# Nanobody replacements against a DUF1573 protein

The target is a DUF1573 domain-containing protein from Flavobacteriaceae.

Target sequence: MKTYISIIIFMLAGLGTITAQNAAKFEFKAEVIDYGDIQKGSDGTQIFTFKNIGDSPLIIENVYSSCGCTVPTWTKSAVAPGKSGEIKVKYDTDIVGPIRRTITIYSNADESPKAIKIKGRVMEPIN

Starting nanobody, numbered sequentially: QVQLQESGGGLVQAGGSLRLSCAASGNIFSIRIMGWYRQAPGKEREFVAAIFRTGIAAYADSVKGRFTISRDNAKNTVYLQMNSLKPEDTAVYYCASNPNEYWGQGTQVTVSS

Backbone model:
Amino acid sequence: MKTYISIIIFMLAGLGTITAQNAAKFEFKAEVIDYGDIQKGSDGTQIFTFKNIGDSPLIIENVYSSCGCTVPTWTKSAVAPGKSGEIKVKYDTDIVGPIRRTITIYSNADESPKAIKIKGRVMEPIN
Amino acid sequence: QVQLQESGGGLVQAGGSLRLSCAASGNIFSIRIMGWYRQAPGKEREFVAAIFRTGIAAYADSVKGRFTISRDNAKNTVYLQMNSLKPEDTAVYYCASNPNEYWGQGTQVTVSS
């Protein structure tokens, strides 16, 4: 049985324009974080902060990192337009030498996948 | 390019349940995420829930634990199971897709006390 529900059709009057709303869009405070020179075994945690500068809620699907880097947490809720979120990464600072890793973000944003990076150097232990 | 068709709205008593459906057609391979928004009279449209093709889902805080979004990829259809409905859930519910932000026509959900 069909129920006649009066739906305001004014949303439909602009059918040629209803598709114009922009996607979610990342604006990272920094897309590359440099550890500089750090000691072996130091805290390898860095936080990437971003703002959603799009017109739709920004939702992160998954975050992947290259070998030696983990992504323990990221904002799981929808990030409303104008609001901010975080991606926490952790480098294994027992790996001595150059830090050069890419974190890949899959989302509903206009740029997906999105790459952000860490760099730096884990120093040799001092004798 | 993408058409979205909602169904399943109606009148329900507080504490009751409804299941909304949104079927997508057209250039469906451009859709990465589908979801639901709602707009009550005199209020701004607000996010309700969304789901990726992979099944990863996100919810507004106001509906967590009461609403469940799911999808059938073979039918290009998403569902919103709405349980424990409250008068505050009364709104027009819109299906939406991303990145081109296609919108359905909306379906009325009315929750009476």

Every structure and every change in binding described here is predicted, not measured.

## Variant 1: N98H

Binder N98, in CDR3, has no consistent target contact. Judged against the baseline, here the starting nanobody, N98H confers greatly diminished predicted binding. No reliable binding pose emerges. A rigid ring may fit poorly here, but the contacts do not explain the loss.

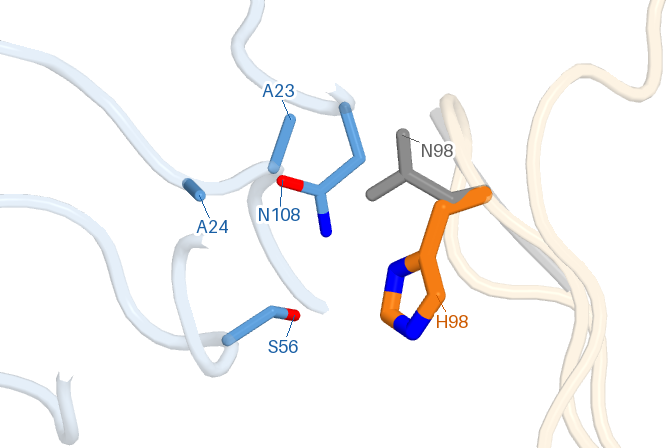
N98H laid onto the baseline pose, with the old side chain gray, the new one orange and target A23, A24, S56 and N108 blue. Here and below, any dashes link polar atoms that lie close in one sampled model; the text follows the consensus of the predictions, so the two can differ.

## Variant 2: N100R

Binder N100, in CDR3, grazes target Q21. The N100R form is predicted to perform on a par with the baseline and is not kept. Arginine rests against Q21 and hydrogen-bonds to it, perhaps gaining too little to pay for ordering a long side chain.

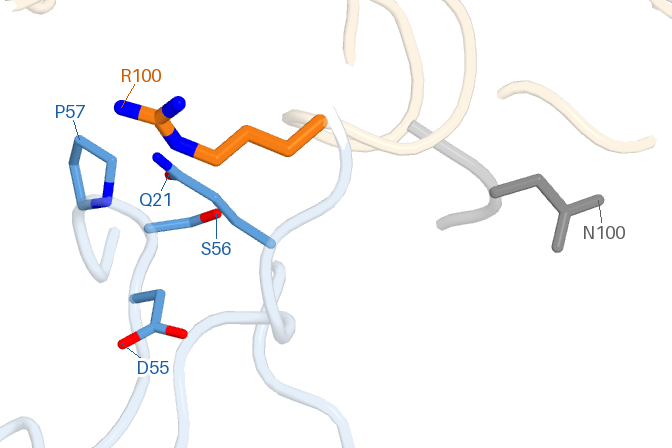
N100R near target Q21, D55, S56 and P57, with the old binder laid onto the new pose.

## Variant 3: N98Q

This replacement lengthens binder N98, which lacks a steady partner, by one methylene. Set against the baseline, its predicted binding is judged equivalent, so N98 stays. Glutamine hydrogen-bonds to target N108, but the pose also moves, which may offset the new bond.

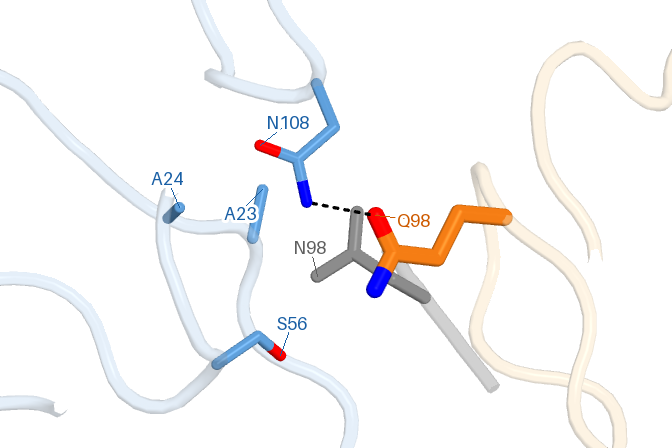
N98Q near target A23, A24, S56 and N108.

## Variant 4: T54N

Binder T54, in CDR2, lies against target E61 and hydrogen-bonds to it. T54N is one to drop; it is predicted to bind worse. Its placement is uncertain. Asparagine can also donate a hydrogen bond, so the reach and shape of threonine probably matter.

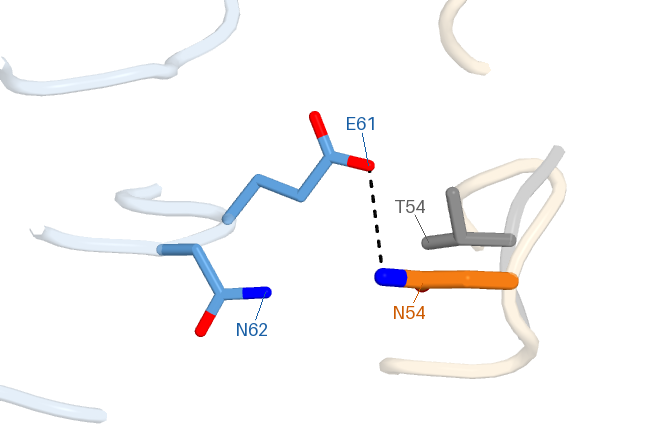
T54N near target E61 and N62.

## Variant 5: F52Y and E101D

Binder F52, in CDR2, covers target I59, E61, S107 and N108, while binder E101, in CDR3, brushes target Q21. The modelled interaction loses a great deal of strength against the baseline, and no dependable pose results. Burying an added hydroxyl could be costly, although the two replacements cannot be separated.

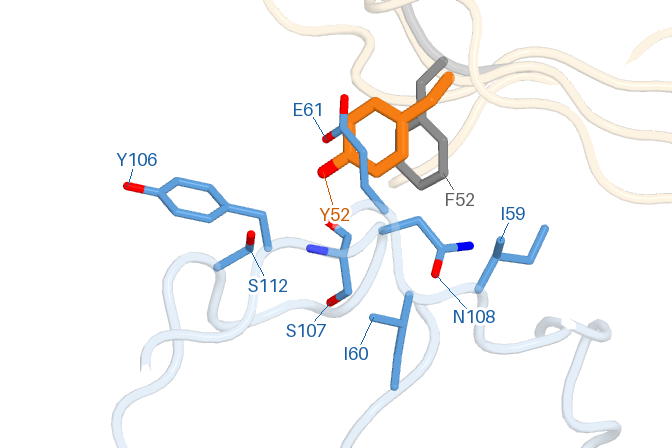
F52Y laid onto the baseline pose, near target I59, E61, S107 and N108.

## Variant 6: F52L

Leucine replaces the binder ring that spans target I59, E61, S107 and N108. Judged against the baseline, F52L confers much weaker predicted binding. The complex is not modelled with confidence. Hydrophobicity alone seems insufficient, and the broad, flat face of phenylalanine is probably what suits this patch.

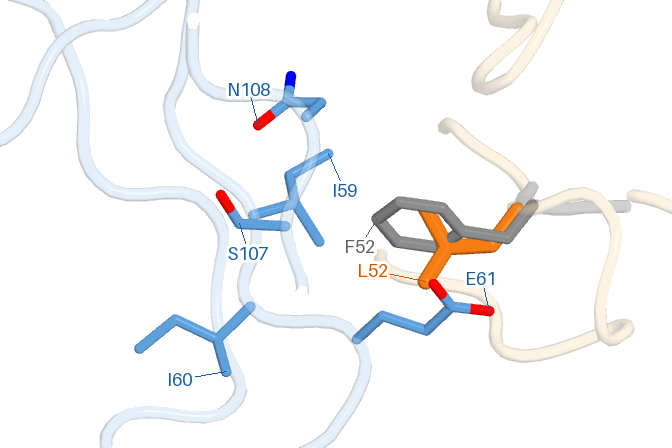
F52L laid onto the baseline pose, near target I59, E61, S107 and N108.

## Variant 7: A58Y

Binder A58, in CDR2, sets its methyl against target I59. The A58Y form is predicted to perform far worse than the baseline, with no trustworthy placement. Tyrosine likely needs more room than this site offers.

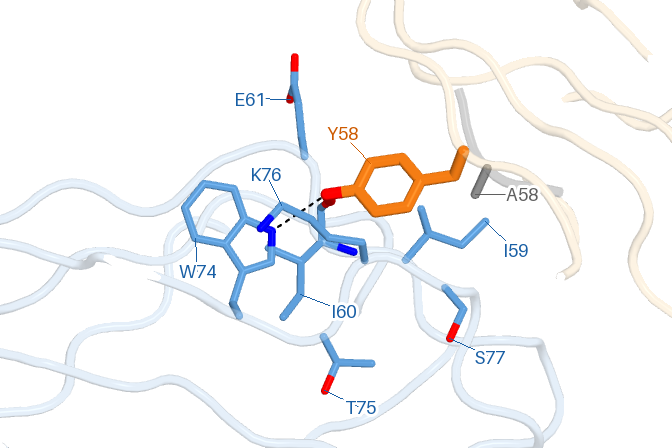
A58Y near target I59, E61, W74 and K76.

## Variant 8: R32S and I56R

Binder R32, in CDR1, hydrogen-bonds to the backbone of target A109, and binder I56, in CDR2, leans on target E61. Compared with the baseline, this variant's predicted binding is judged far worse, and its pose is unresolved. An arginine near E61 might form a salt bridge, yet any such benefit appears outweighed. Either replacement could be responsible.

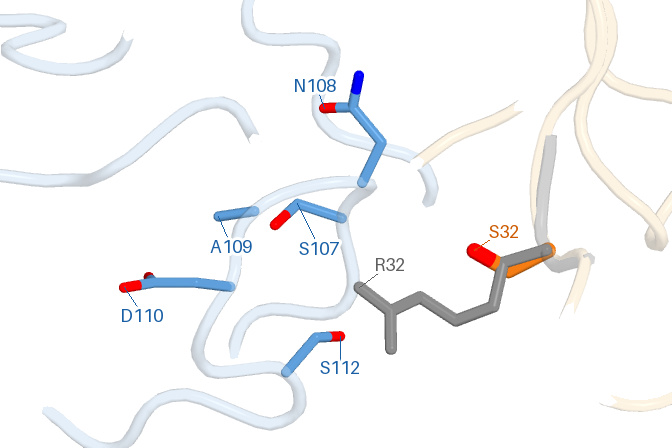
R32S laid onto the baseline pose, near target N108, A109 and D110.

## Variant 9: T54L and E101M

Binder T54 hydrogen-bonds to target E61, while binder E101 only just reaches target Q21. This variant is a drop; it is expected to bind far worse. It yields no credible pose. Leucine has no side-chain donor for the E61 carboxylate, a plausible cost, but E101M may contribute too.

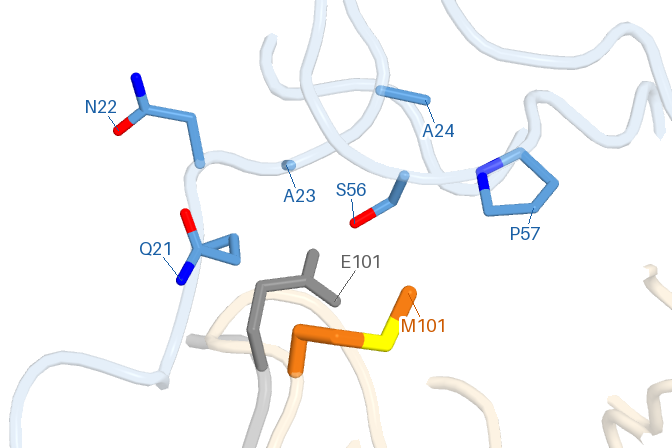
E101M near target Q21, N22, A23, S56 and P57.

## Variant 10: A50V and P99R

Binder A50, in CDR2, skims target I59, and binder P99, in CDR3, lightly meets target Q21 and A23. The computed interaction loses strength against the baseline. Valine now presses on I59, and arginine lies along target N108, A109 and D110. However, the nanobody moves, parting its framework Y37 from target P57 and its F47 from target A78. The new contacts apparently fail to repay those losses.

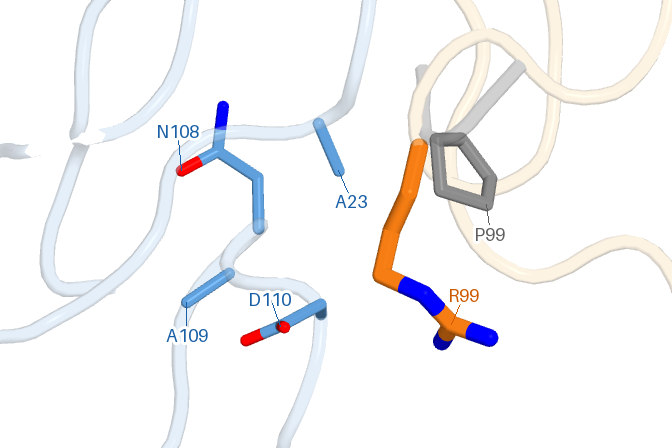
P99R near target A23, N108, A109 and D110.

## Variant 11: R32L

Binder R32, the hydrogen-bond partner of the target A109 backbone, is replaced alone. Judged against the baseline, R32L confers sharply diminished predicted binding and leaves the pose in doubt. Both variants lacking this arginine fare badly, suggesting that its long-reaching donor, or its charge near target D110, helps anchor CDR1.

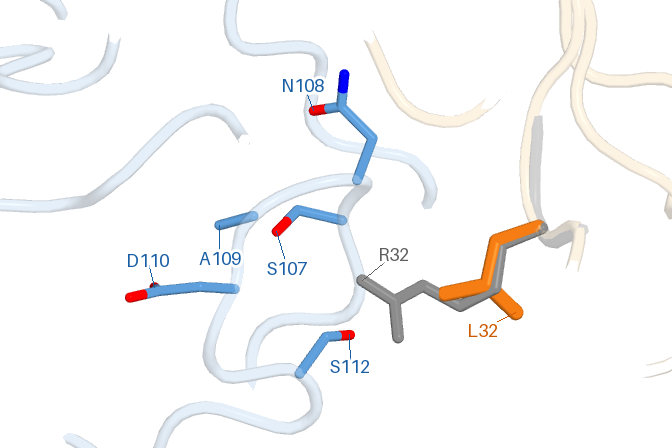
R32L laid onto the baseline pose, near target N108, A109 and D110.

## Variant 12: F29E

Binder F29, in CDR1, makes no lasting target contact. The F29E form is predicted to perform about as well as the baseline, which is still the starting nanobody. The pose shifts, but glutamate finds no steady partner either. Distance from the target probably explains why so large a chemical change is tolerated.

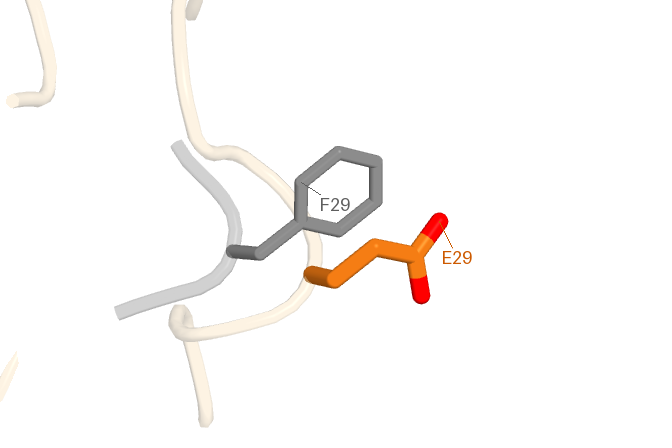
F29E, with no target residue close enough to be drawn.

## Variant 13: P99N

Binder P99 has only glancing contact with target Q21 and A23. Weighed against the baseline, the predicted binding of P99N is judged better, and it becomes the new baseline.

Asparagine sits against target A23 and hydrogen-bonds to both the backbone and side chain of target N108, while its own backbone bonds to target S56. Proline has neither a backbone NH nor a polar side chain, so the gain likely comes from a compact polar residue linking these target loops. Arginine at this position, tried alongside A50V, makes no such network.

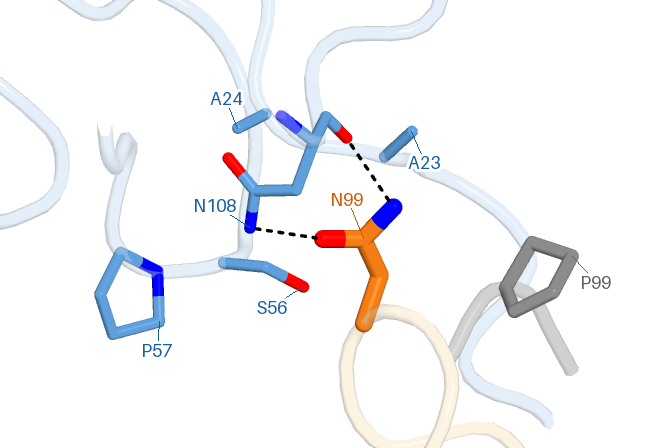
P99N near target A23, S56 and N108, with the old binder laid onto the new pose.

## Variant 14: F29E and N100R

With P99N in place, binder F29 still lacks a steady contact, and binder N100 grazes target S56 and P57. This variant is a keeper; it is predicted to bind better, and both replacements join the baseline.

Binder R100 hydrogen-bonds to target S56 and the backbone of target D55, while binder E29 stays unengaged. Each replacement is neutral alone in the starting nanobody, where the arginine reaches target Q21 instead. P99N may position CDR3 so that arginine finds more useful partners, although this pair does not isolate either effect.

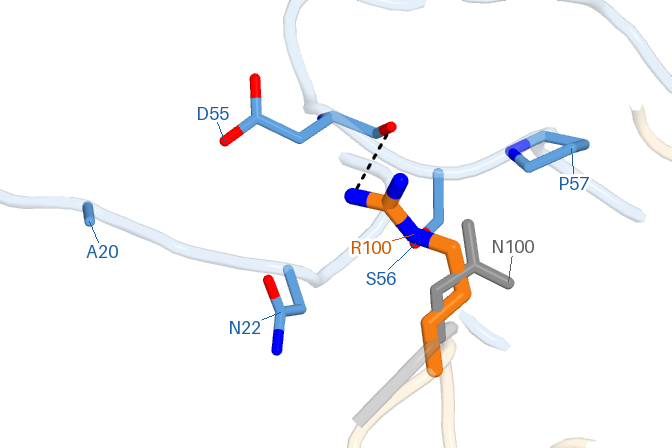
N100R near target N22, D55, S56 and P57.

## Variant 15: I33T and A58G

Binder I33, in CDR1, rests on target N108, and binder A58 on target I59. The modelled interaction loses much of its strength against the baseline. Threonine now only skims N108, and glycine makes faint contact with target I59, K76 and A78. Elsewhere, binder F47 leaves target I59, binder N99 leaves target A23, and binder R100 loses its bond to target S56. Trimming both side chains seems to loosen the wider interface, though their shares are unknown.

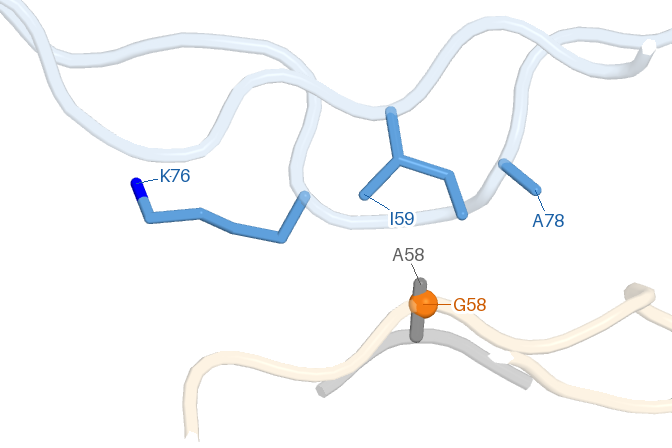
A58G near target I59, K76 and A78.

## Variant 16: R100G

Binder R100 hydrogen-bonds to target S56 and the target D55 backbone. Judged against the baseline, R100G confers diminished predicted binding, so arginine stays. Glycine holds no steady contact, and binder N99 trades its packing against target A23 for target N108. This supports a contribution from the arginine's bonds, although added loop flexibility may also cost something.

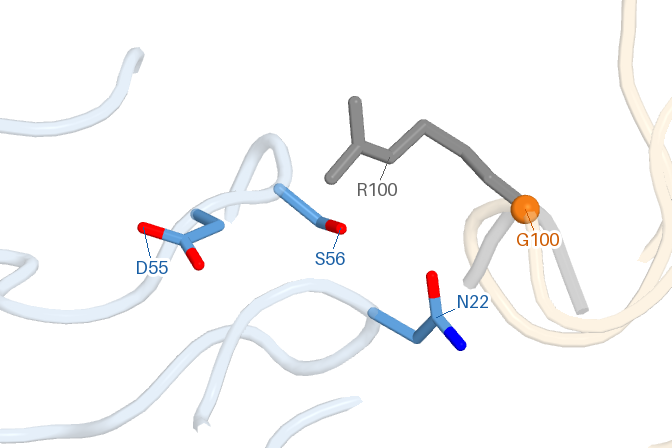
R100G near target N22, D55 and S56.

## Final design

The best design is variant 14, carrying F29E, P99N and N100R. It is predicted to bind far better than the starting nanobody, and its interface is modelled with moderate confidence.

Final sequence: QVQLQESGGGLVQAGGSLRLSCAASGNIESIRIMGWYRQAPGKEREFVAAIFRTGIAAYADSVKGRFTISRDNAKNTVYLQMNSLKPEDTAVYYCASNNREYWGQGTQVTVSS

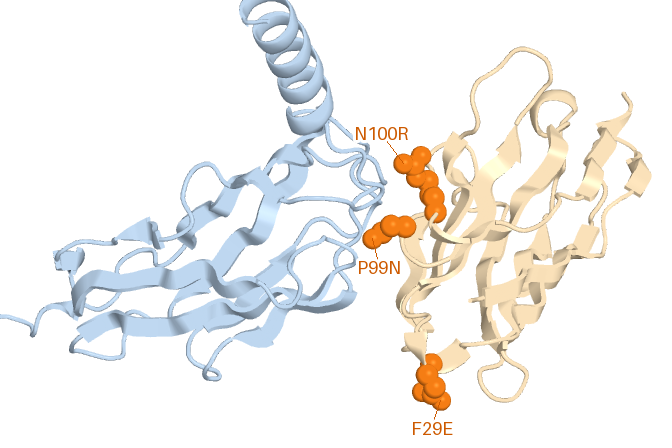
The final complex, with the target pale blue, the binder pale orange and the side chains that differ from the start as orange spheres.

## What this target wants from a binder

The predictions favor closely fitted hydrophobic packing around target P57, I59 and N108, supplied by binder I33, Y37, F47, F52 and A58. Position 52 appears to need a plain aromatic ring, and position 58 a small side chain, with alanine the best tried. Binder T54 offers target E61 a short hydroxyl donor, with binder I56 packing alongside, and binder R32 offers a long donor to the target A109 backbone.

In CDR3, the predictions favor polar side chains that bond to the target's loops: asparagine at 99 for target S56 and N108 and, with it in place, arginine at 100 for target D55 and S56. Binder position 29 accepts either phenylalanine or glutamate.

They disfavor histidine at binder 98, tyrosine at 58, leucine at 52, asparagine at 54, loss of the arginine at 32 or 100, and trimming 33 and 58 together. Added contacts appear most useful when they leave the existing framework and CDR2 packing intact.